Substitutions in a nanobody directed at a P/Homo B domain

The nanobody covers a stretch of β-strands and adjoining loops on the P/Homo B domain of the dibasic-processing endoprotease from Yarrowia lipolytica. Along the strands, valines lie among polar and acidic side chains, while the loops present further carboxylates and a lysine.

The target sequence is: VNNQTSFHSEVKTVSQKVKYNEPLKSVITVTRDDLDKVNFKRAEHITAVLNLEASYRGHVRVLLKGPRGVVSELAALRRDDRSKDGYDNWAFMSVAHWADEGEGDWELTVENTGEQDQVELVNWQLNVFGEQKD

The starting nanobody is: QVQLVESGGALVQPGGSLRLSCAASGFTFSDAIMRWYRQAPGKEREWVAGISPSGNFISYEDSVEGRFTISRDDARNTVYLQMNSLKPEDTAVYYCAAIWIDRYRGPQTYWGQGTQVTVSS

In silico complex, binder last:
């Protein structure tokens, strides 16, 4: 059935350094009005598009917590990933929030596990995809 | 319409210096990550340097660190690459790139036309 719709948030500008072992949190709030404008019923998947700078990409962990407390791991630690490119316009997808009604706080957490590393969360956007109301 | 226009490329002797500029228009410059890339004849394009929108994160490819400096002037919508101690290996076309998220069109990456840098005796 092609009864699909999506909500695309404004881009959240953060521009903050992520200190070693001090998680940085950023919230995008989705309102009922936001969802009503696109006739959104419930989620099937989400994407989070990030711009994140890192001197050692594999030392960075990224989590997303949905409004009902479900946490998805968007980027795991990967010791072999020594890239200095960070995540440029990187679209992370999660199905962990299936059936979430979407309204509320979506919390991104960025962790820097490299004591000598530089990490900055530049910005991100939340996109929620799912069924539209009958 | 998005435009990125590089300038400042020239023929220079080894050990010399050049300053490249990239003038931007058609998007909110202060929201964009700005990067420099280069491509030597017969080689793949490689990343050279990057600067975050805030200017607080700056990074360089290992072979240019200490010799090149990236900077941005948001009032003039311009990113710069100061290249010192130039070597023949730096000979390439240099491109700037802008990276940002558009709310409805999603991730956006735009490239300039490039400017030629030649380091030769």
């Amino acid at each position: 059935v092609n009864n699909q719709t999506s909500f695309h948030s404004e881009v959240k500008t953060v521009s903050q350094k992520v200190k070693y072992n001090e998680p940085l949190k950023s919230v995008i709030t989705v309102t009922r009005d936001d969802l009503d404008k696109v006739n959104f019923k419930r989620a099937e998947h989400i994407t989070a598009v990030l711009n994140l700078e890192a001197s050692y990409r594999g030392h960075v962990r990224v989590l997303l917590k949905g409004p009902r407390g479900v946490v998805s791991e968007l980027a795991a630690l990967r010791r072999d990933d020594r890239s200095k490119d960070g995540y440029d316009n990187w679209a992370f997808m999660s199905v962990a929030h299936w059936a979430d009604e979407g309204e509320g706080d979506w919390e991104l957490t960025v962790e820097n596990t490299g004591e000598q590393d530089q990490v900055e969360l530049v910005n991100w956007q939340l996109n929620v995809f799912g069924e539209q109301k009958d | 319409q998005v435009q990125l226009v590089e300038s400042g490329g020239a023929l220079v002797q080894p050990g010399g210096s050049l300053r490249l500029s990239c003038a931007a228009s058609g998007f909110t410059f202060s929201d964009a990550i700005m990067r420099w890339y280069r491509q030597a004849p017969g080689k793949e394009r490689e990343w050279v340097a990057g600067i975050s929108p805030s200017g607080n994160f700056i990074s360089y490819e290992d072979s240019v660190e200490g010799r090149f400096t990236i900077s941005r002037d948001d009032a003039r919508n311009t990113v710069y690459l100061q290249m010192n101690s130039l070597k023949p290996e730096d000979t390439a076309v240099y491109y700037c790139a802008a990276i940002w998220i558009d709310r409805y069109r999603g991730p956006q990456t735009y490239w300039g036309q490039g400017t030629q840098v030649t380091v030769s005796s």

Residues are numbered sequentially along each chain, not by an antibody scheme. Nothing here is measured: the structures are predicted, and each effect on binding is a computational judgement of the modelled interface. Every round alters the best design so far, called the parent.

1. The first round puts arginine in place of Ile33 in the binder's CDR1 and glutamate in place of Asp102 in CDR3. Ile33 rests against target Asn51, while Asp102 only grazes target Gln125. Probably, the pair leaves the nanobody binding more tightly, and this variant becomes the parent. Arg33 hydrogen-bonds to target Asn51 and the backbone of Asp85 and Tyr87, and forms salt bridges with Glu53 and Asp88; Glu102 remains peripheral. A positive charge among carboxylates is a plausible benefit, but the round does not separate the substitutions.

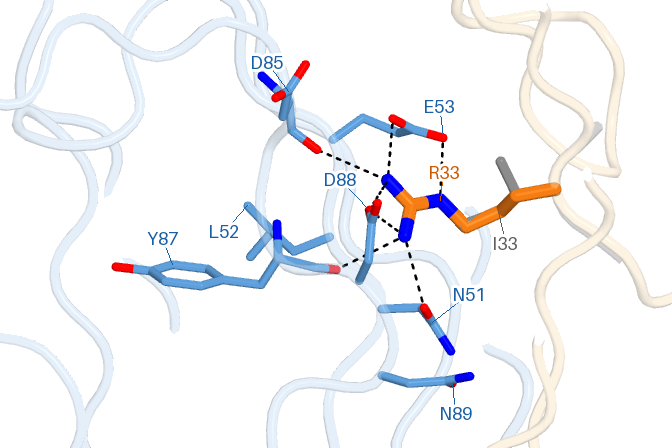
Arginine (orange) in place of Ile33 (gray), with target residues in blue, including Asn51, Glu53, Asp85 and Asp88. Dashes in these pictures mark polar contacts in a single prediction; some don't hold up in repeat predictions, and the text doesn't count them.

2. Asparagine in place of Arg33 is combined with tyrosine in place of Gln108 in CDR3. Arg33 bridges target Glu53 and Asp88, and Gln108 bonds through its backbone to target Asn89. The variant is predicted to bind far less strongly than the parent and is dropped. Asn33 retains only a hydrogen bond to target Glu53, while Tyr108 preserves the backbone bond. Asparagine may suit this site poorly, or the tyrosine ring may disturb CDR3.

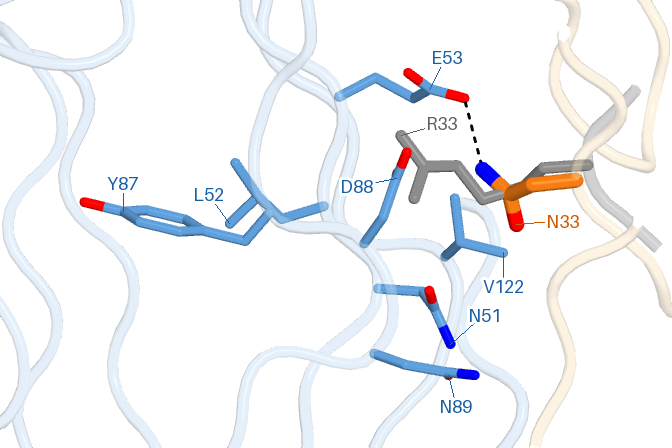
Asparagine in place of Arg33, near target Asn51, Glu53 and Asp88.

3. This round tests serine in place of Asn56, a CDR2 residue that just brushes target Glu120. The computed verdict is neutral, so the parent stands. Ser56 makes a hydrogen bond to Glu120, while binder Tyr60 loses its backbone bond to target Lys84. The new bond may do little more than replace one to water.

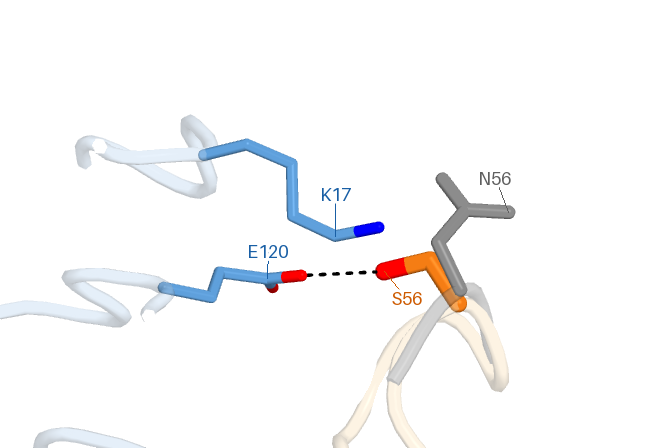
Serine in place of Asn56, with target Lys17 and Glu120.

4. Alanine in place of Arg33 accompanies threonine in place of Ile99 in CDR3. Both outgoing residues touch target Asp88, and the arginine also reaches Asn51 and Glu53. The pair probably leaves binding about as tight as before, and is not kept. Ala33 has no lasting contact with the target, whereas Thr99 hydrogen-bonds to Asp88. Either threonine offsets the missing arginine, or the arginine's salt bridges are worth less than they appear.

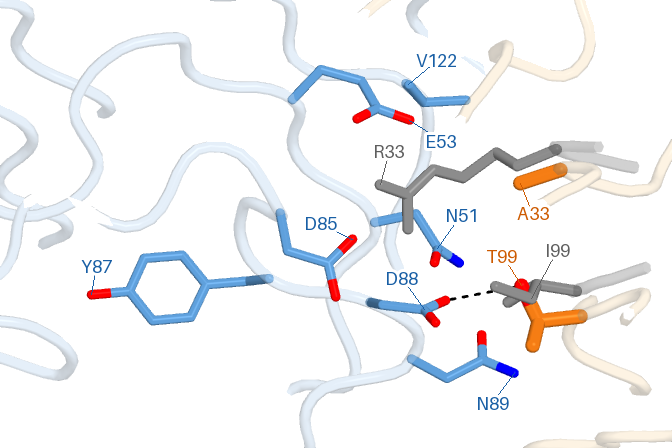
Alanine in place of Arg33 and threonine in place of Ile99, near target Asn51, Glu53 and Asp88.

5. Phenylalanine in place of Tyr104 removes the hydroxyl from a CDR3 ring lying against target His8. When binding is modelled, the variant holds about as strongly as the parent, which is retained. Phe104 still meets His8; elsewhere, bonds to target Glu120 appear and contacts with target Lys84 are lost. The hydroxyl seems dispensable.

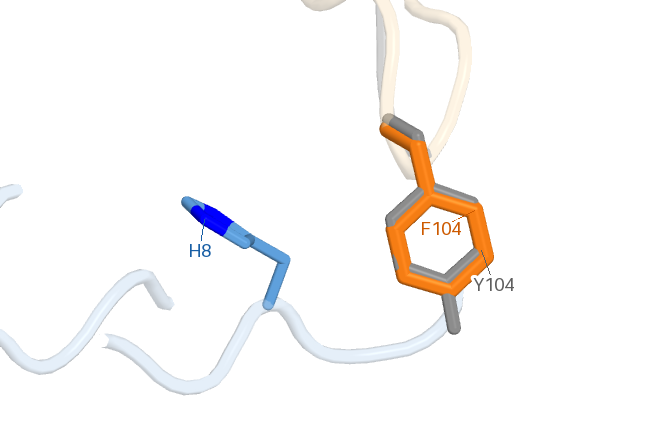
Phenylalanine in place of Tyr104, beside target His8.

6. Asparagine in place of Arg33 is now paired with glutamine in place of Ile101. Arg33 engages the target's acidic cluster, and Ile101, in CDR3, sits against target Val11, Val49 and Gln125. The predicted verdict is a large loss, and neither substitution is kept. The variant cannot be placed reliably on the target, so there are no contacts to explain the result or to apportion it between the substitutions.

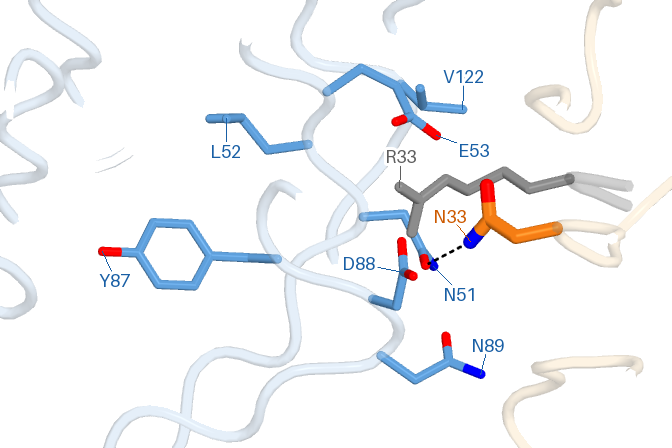
Asparagine in place of Arg33, with target Asn51, Glu53, Tyr87 and Asp88.

7. The binder next receives tyrosine in place of Ile99, whose side chain lies against target Asp88. The substitution is expected to tighten binding, and it is carried forward. Tyr99 touches target Asn89 as well as Asp88. The broader side chain may cover this loop more fully, although size need not be the only property that matters here.

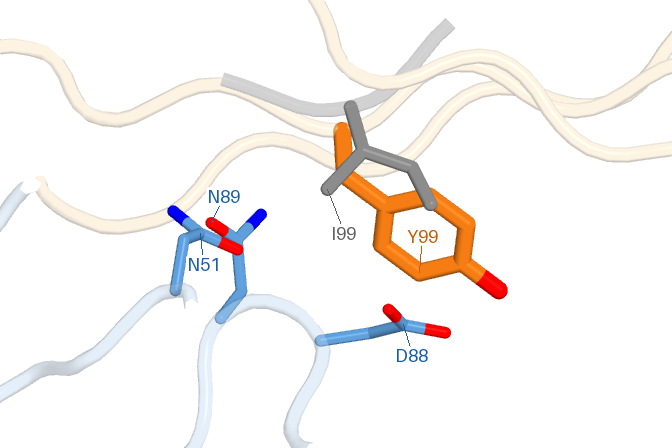
Tyrosine in place of Ile99, near target Asn51, Asp88 and Asn89.

8. Serine in place of Asn56 is combined with threonine in place of Tyr99. In this parent Asn56 has no persistent partner, while Tyr99 spans target Asp88 and Asn89. The variant is predicted to bind slightly more strongly than the parent and succeeds it. Ser56 hydrogen-bonds to target Glu120, and Thr99 to Asp88. Small hydroxyl side chains plausibly suit these carboxylates, but neither can take the credit, since serine alone is neutral in round 3 and threonine again has a companion substitution.

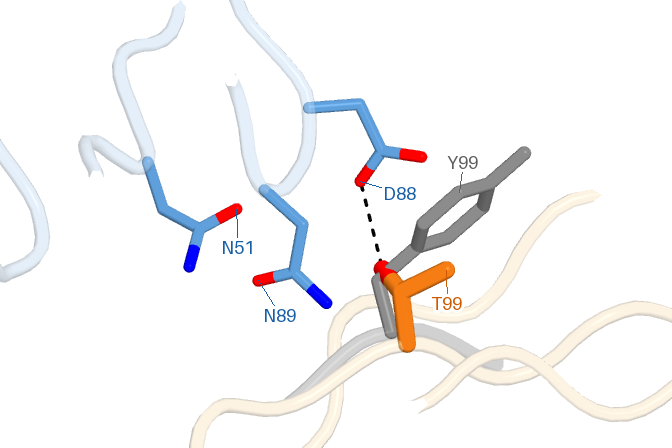
Threonine in place of Tyr99, near target Asn51, Asp88 and Asn89.

9. Tyrosine in place of Ile101 alters the binder's contact with target Val11, Val49 and Gln125. The computed verdict is a large loss, so isoleucine stays. Tyr101 keeps Val49, reaches target Asn89 and hydrogen-bonds to Gln125, but no longer meets Val11. Binder Arg33 also loses its salt bridge to target Asp88. The long, flat ring probably fits the valine patch less well than a compact aliphatic group.

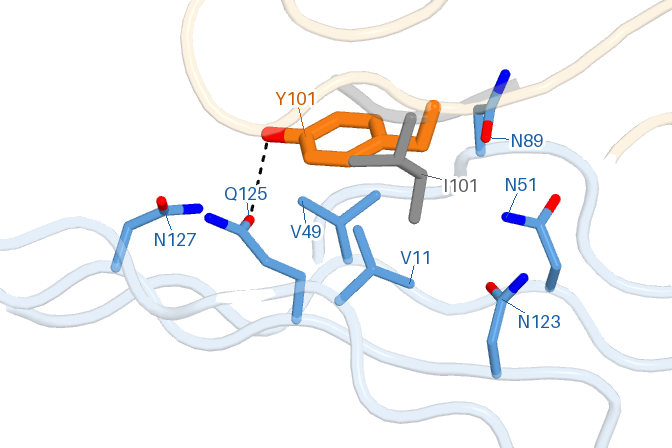
Tyrosine in place of Ile101, among target Val11, Val49, Asn89 and Gln125.

10. Glutamine in place of Ile101 is now tested alone, at the same contact with target Val11, Val49 and Gln125. It is predicted to leave the nanobody binding far less tightly, and is discarded. Gln101 still touches both valines and adds a hydrogen bond to Gln125, but a polar amide is probably costly to bury against hydrocarbon. This substitution could be enough to explain round 6, though that does not clear Asn33.

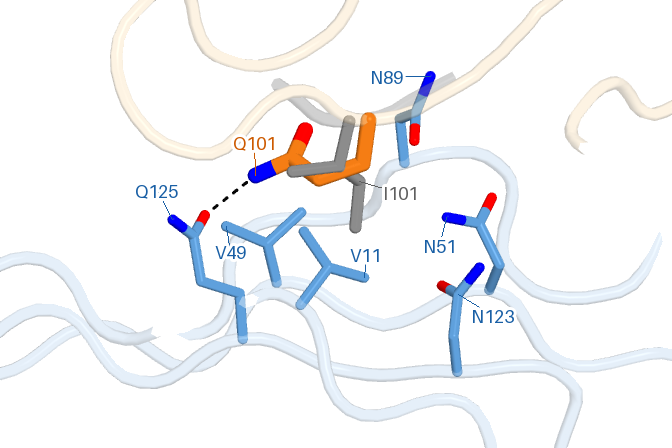
Glutamine in place of Ile101, among target Val11, Val49 and Gln125.

11. Isoleucine in place of both Arg33 and Thr99 restores the starting residues at these positions. In the parent, Arg33 pairs with target Glu53, Asp85 and Asp88, and Thr99 bonds to Asp88. As modelled, the variant binds about as strongly as the parent, which remains unchanged. Ile33 leans on target Asn51 and Ile99 on Asp88 and Asn89, while binder Arg35 trades its salt bridge to Asp85 for one to Glu53. Nonpolar contact and the neighbouring arginine may compensate, which cautions against attributing the first round's gain to Arg33 alone.

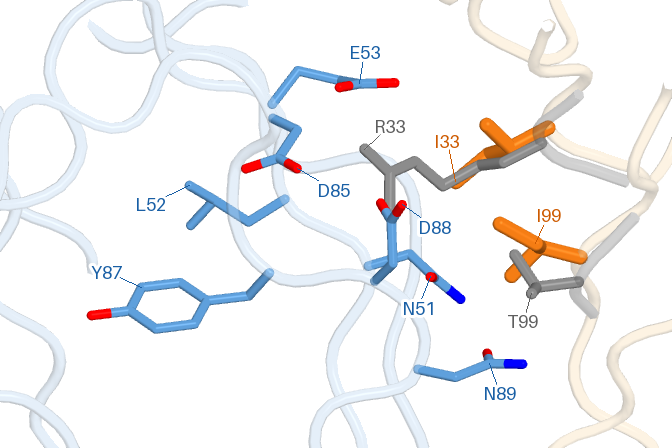
Isoleucine in place of both Arg33 and Thr99, near target Asn51, Glu53, Asp85, Asp88 and Asn89.

12. This round places lysine in place of Arg103 in CDR3. The arginine lies along target His8, Ser9 and Glu10, bonding to the backbone of His8 and forming a salt bridge with Glu10, while its own backbone bonds to target Gln125. The predicted verdict is neutral, and arginine is kept. Lys103 preserves all of this except the hydrogen bond to His8, suggesting that a long, positive side chain is sufficient.

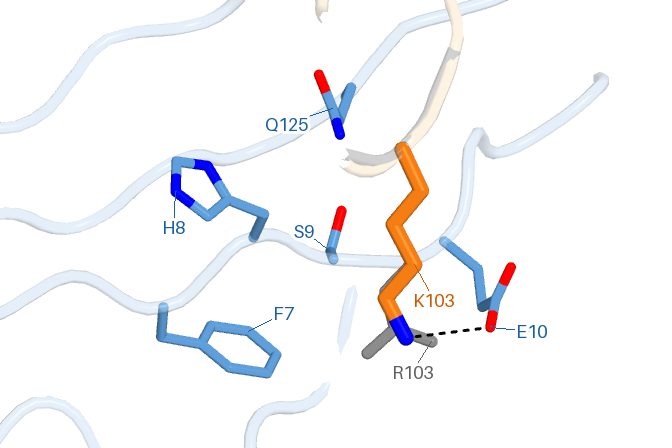
Lysine in place of Arg103, alongside target His8, Ser9, Glu10 and Gln125.

13. Histidine in place of Trp100 changes a CDR3 residue that meets target Asn89 through a backbone hydrogen bond. The substitution is expected to loosen binding and is not adopted. His100 makes the same bond, so the contacts do not explain the loss. The large indole may help to hold CDR3 in shape.

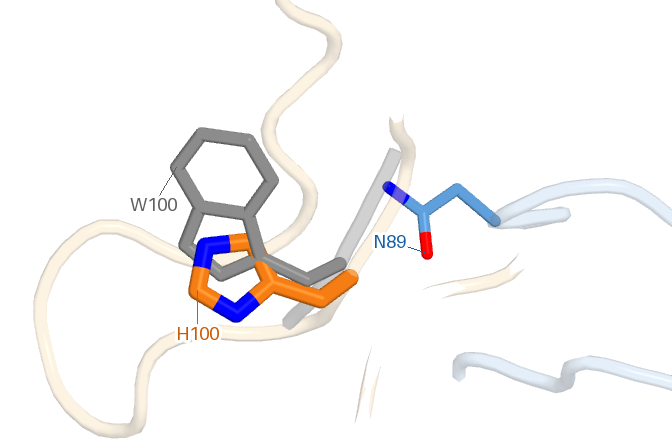
Histidine in place of Trp100, beside target Asn89.

14. Lysine in place of Thr99 comes with histidine in place of Arg103. Thr99 hydrogen-bonds to target Asp88, and Arg103 pairs with target Glu10. The variant is computed to bind less strongly than the parent and is set aside. Lys99 forms a salt bridge with Asp88 as binder Arg35 loses its own, and His103 holds Glu10 by a hydrogen bond without the salt bridge. Competition for Asp88, the loss of charge at position 103, or both may be responsible.

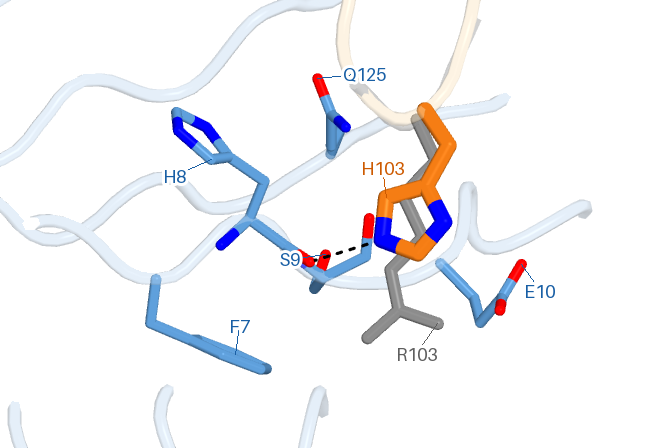
Histidine in place of Arg103, alongside target His8, Ser9, Glu10 and Gln125.

15. Asparagine in place of Thr99 is paired with phenylalanine in place of Trp100. The outgoing residues bond to target Asp88 and Asn89 respectively, the tryptophan through its backbone. The computed verdict is a loss, and the parent is retained. Both bonds survive, so the local contacts offer little explanation. Together with round 13, the result hints that a smaller ring at position 100 is unfavourable, although Asn99 may contribute.

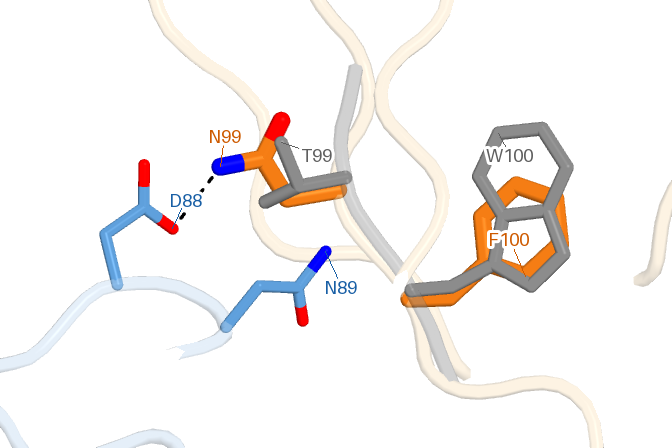
Asparagine in place of Thr99 and phenylalanine in place of Trp100, beside target Asp88 and Asn89.

The best design overall comes from round 8. It carries arginine in place of Ile33, serine in place of Asn56, threonine in place of Ile99 and glutamate in place of Asp102. It is predicted to bind far better than the starting nanobody, and its interface is modelled with confidence.

Its sequence is: QVQLVESGGALVQPGGSLRLSCAASGFTFSDARMRWYRQAPGKEREWVAGISPSGSFISYEDSVEGRFTISRDDARNTVYLQMNSLKPEDTAVYYCAATWIERYRGPQTYWGQGTQVTVSS

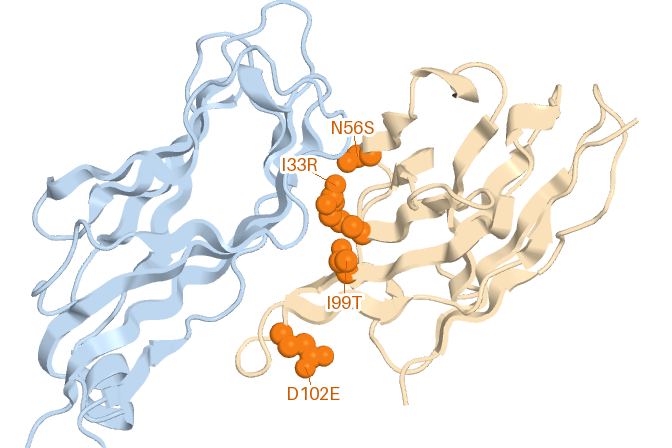
The final complex, with the target in pale blue, the binder in pale orange and the side chains that differ from the start as orange spheres.

The predictions most clearly favour a compact hydrophobic side chain at binder position 101, where isoleucine meets target Val11 and Val49. They also favour keeping Trp100, whose backbone bonds to target Asn89, and accept either arginine or lysine at position 103, opposite target Glu10. Tyrosine and phenylalanine serve about equally at position 104, against target His8.

Around target Glu53, Asp85 and Asp88, the preferred design offers Arg33, Arg35 and Thr99, but this region appears tolerant, since isoleucine at both 33 and 99 does about as well. Binder Ser56 supplies a hydroxyl to target Glu120, without a demonstrated benefit of its own, and the effect of binder Glu102 is never isolated. The salt bridges from framework Asp62 and Glu65 to target Lys84, like those of Arg35, remain untested by substitution.

The predictions argue against tyrosine or glutamine at position 101, despite their added hydrogen bond, and against histidine at 100. Asparagine at 33, lysine or asparagine at 99, phenylalanine at 100, histidine at 103 and tyrosine at 108 are suspect with less certainty, because each appears only in pairs that fare worse than their parent.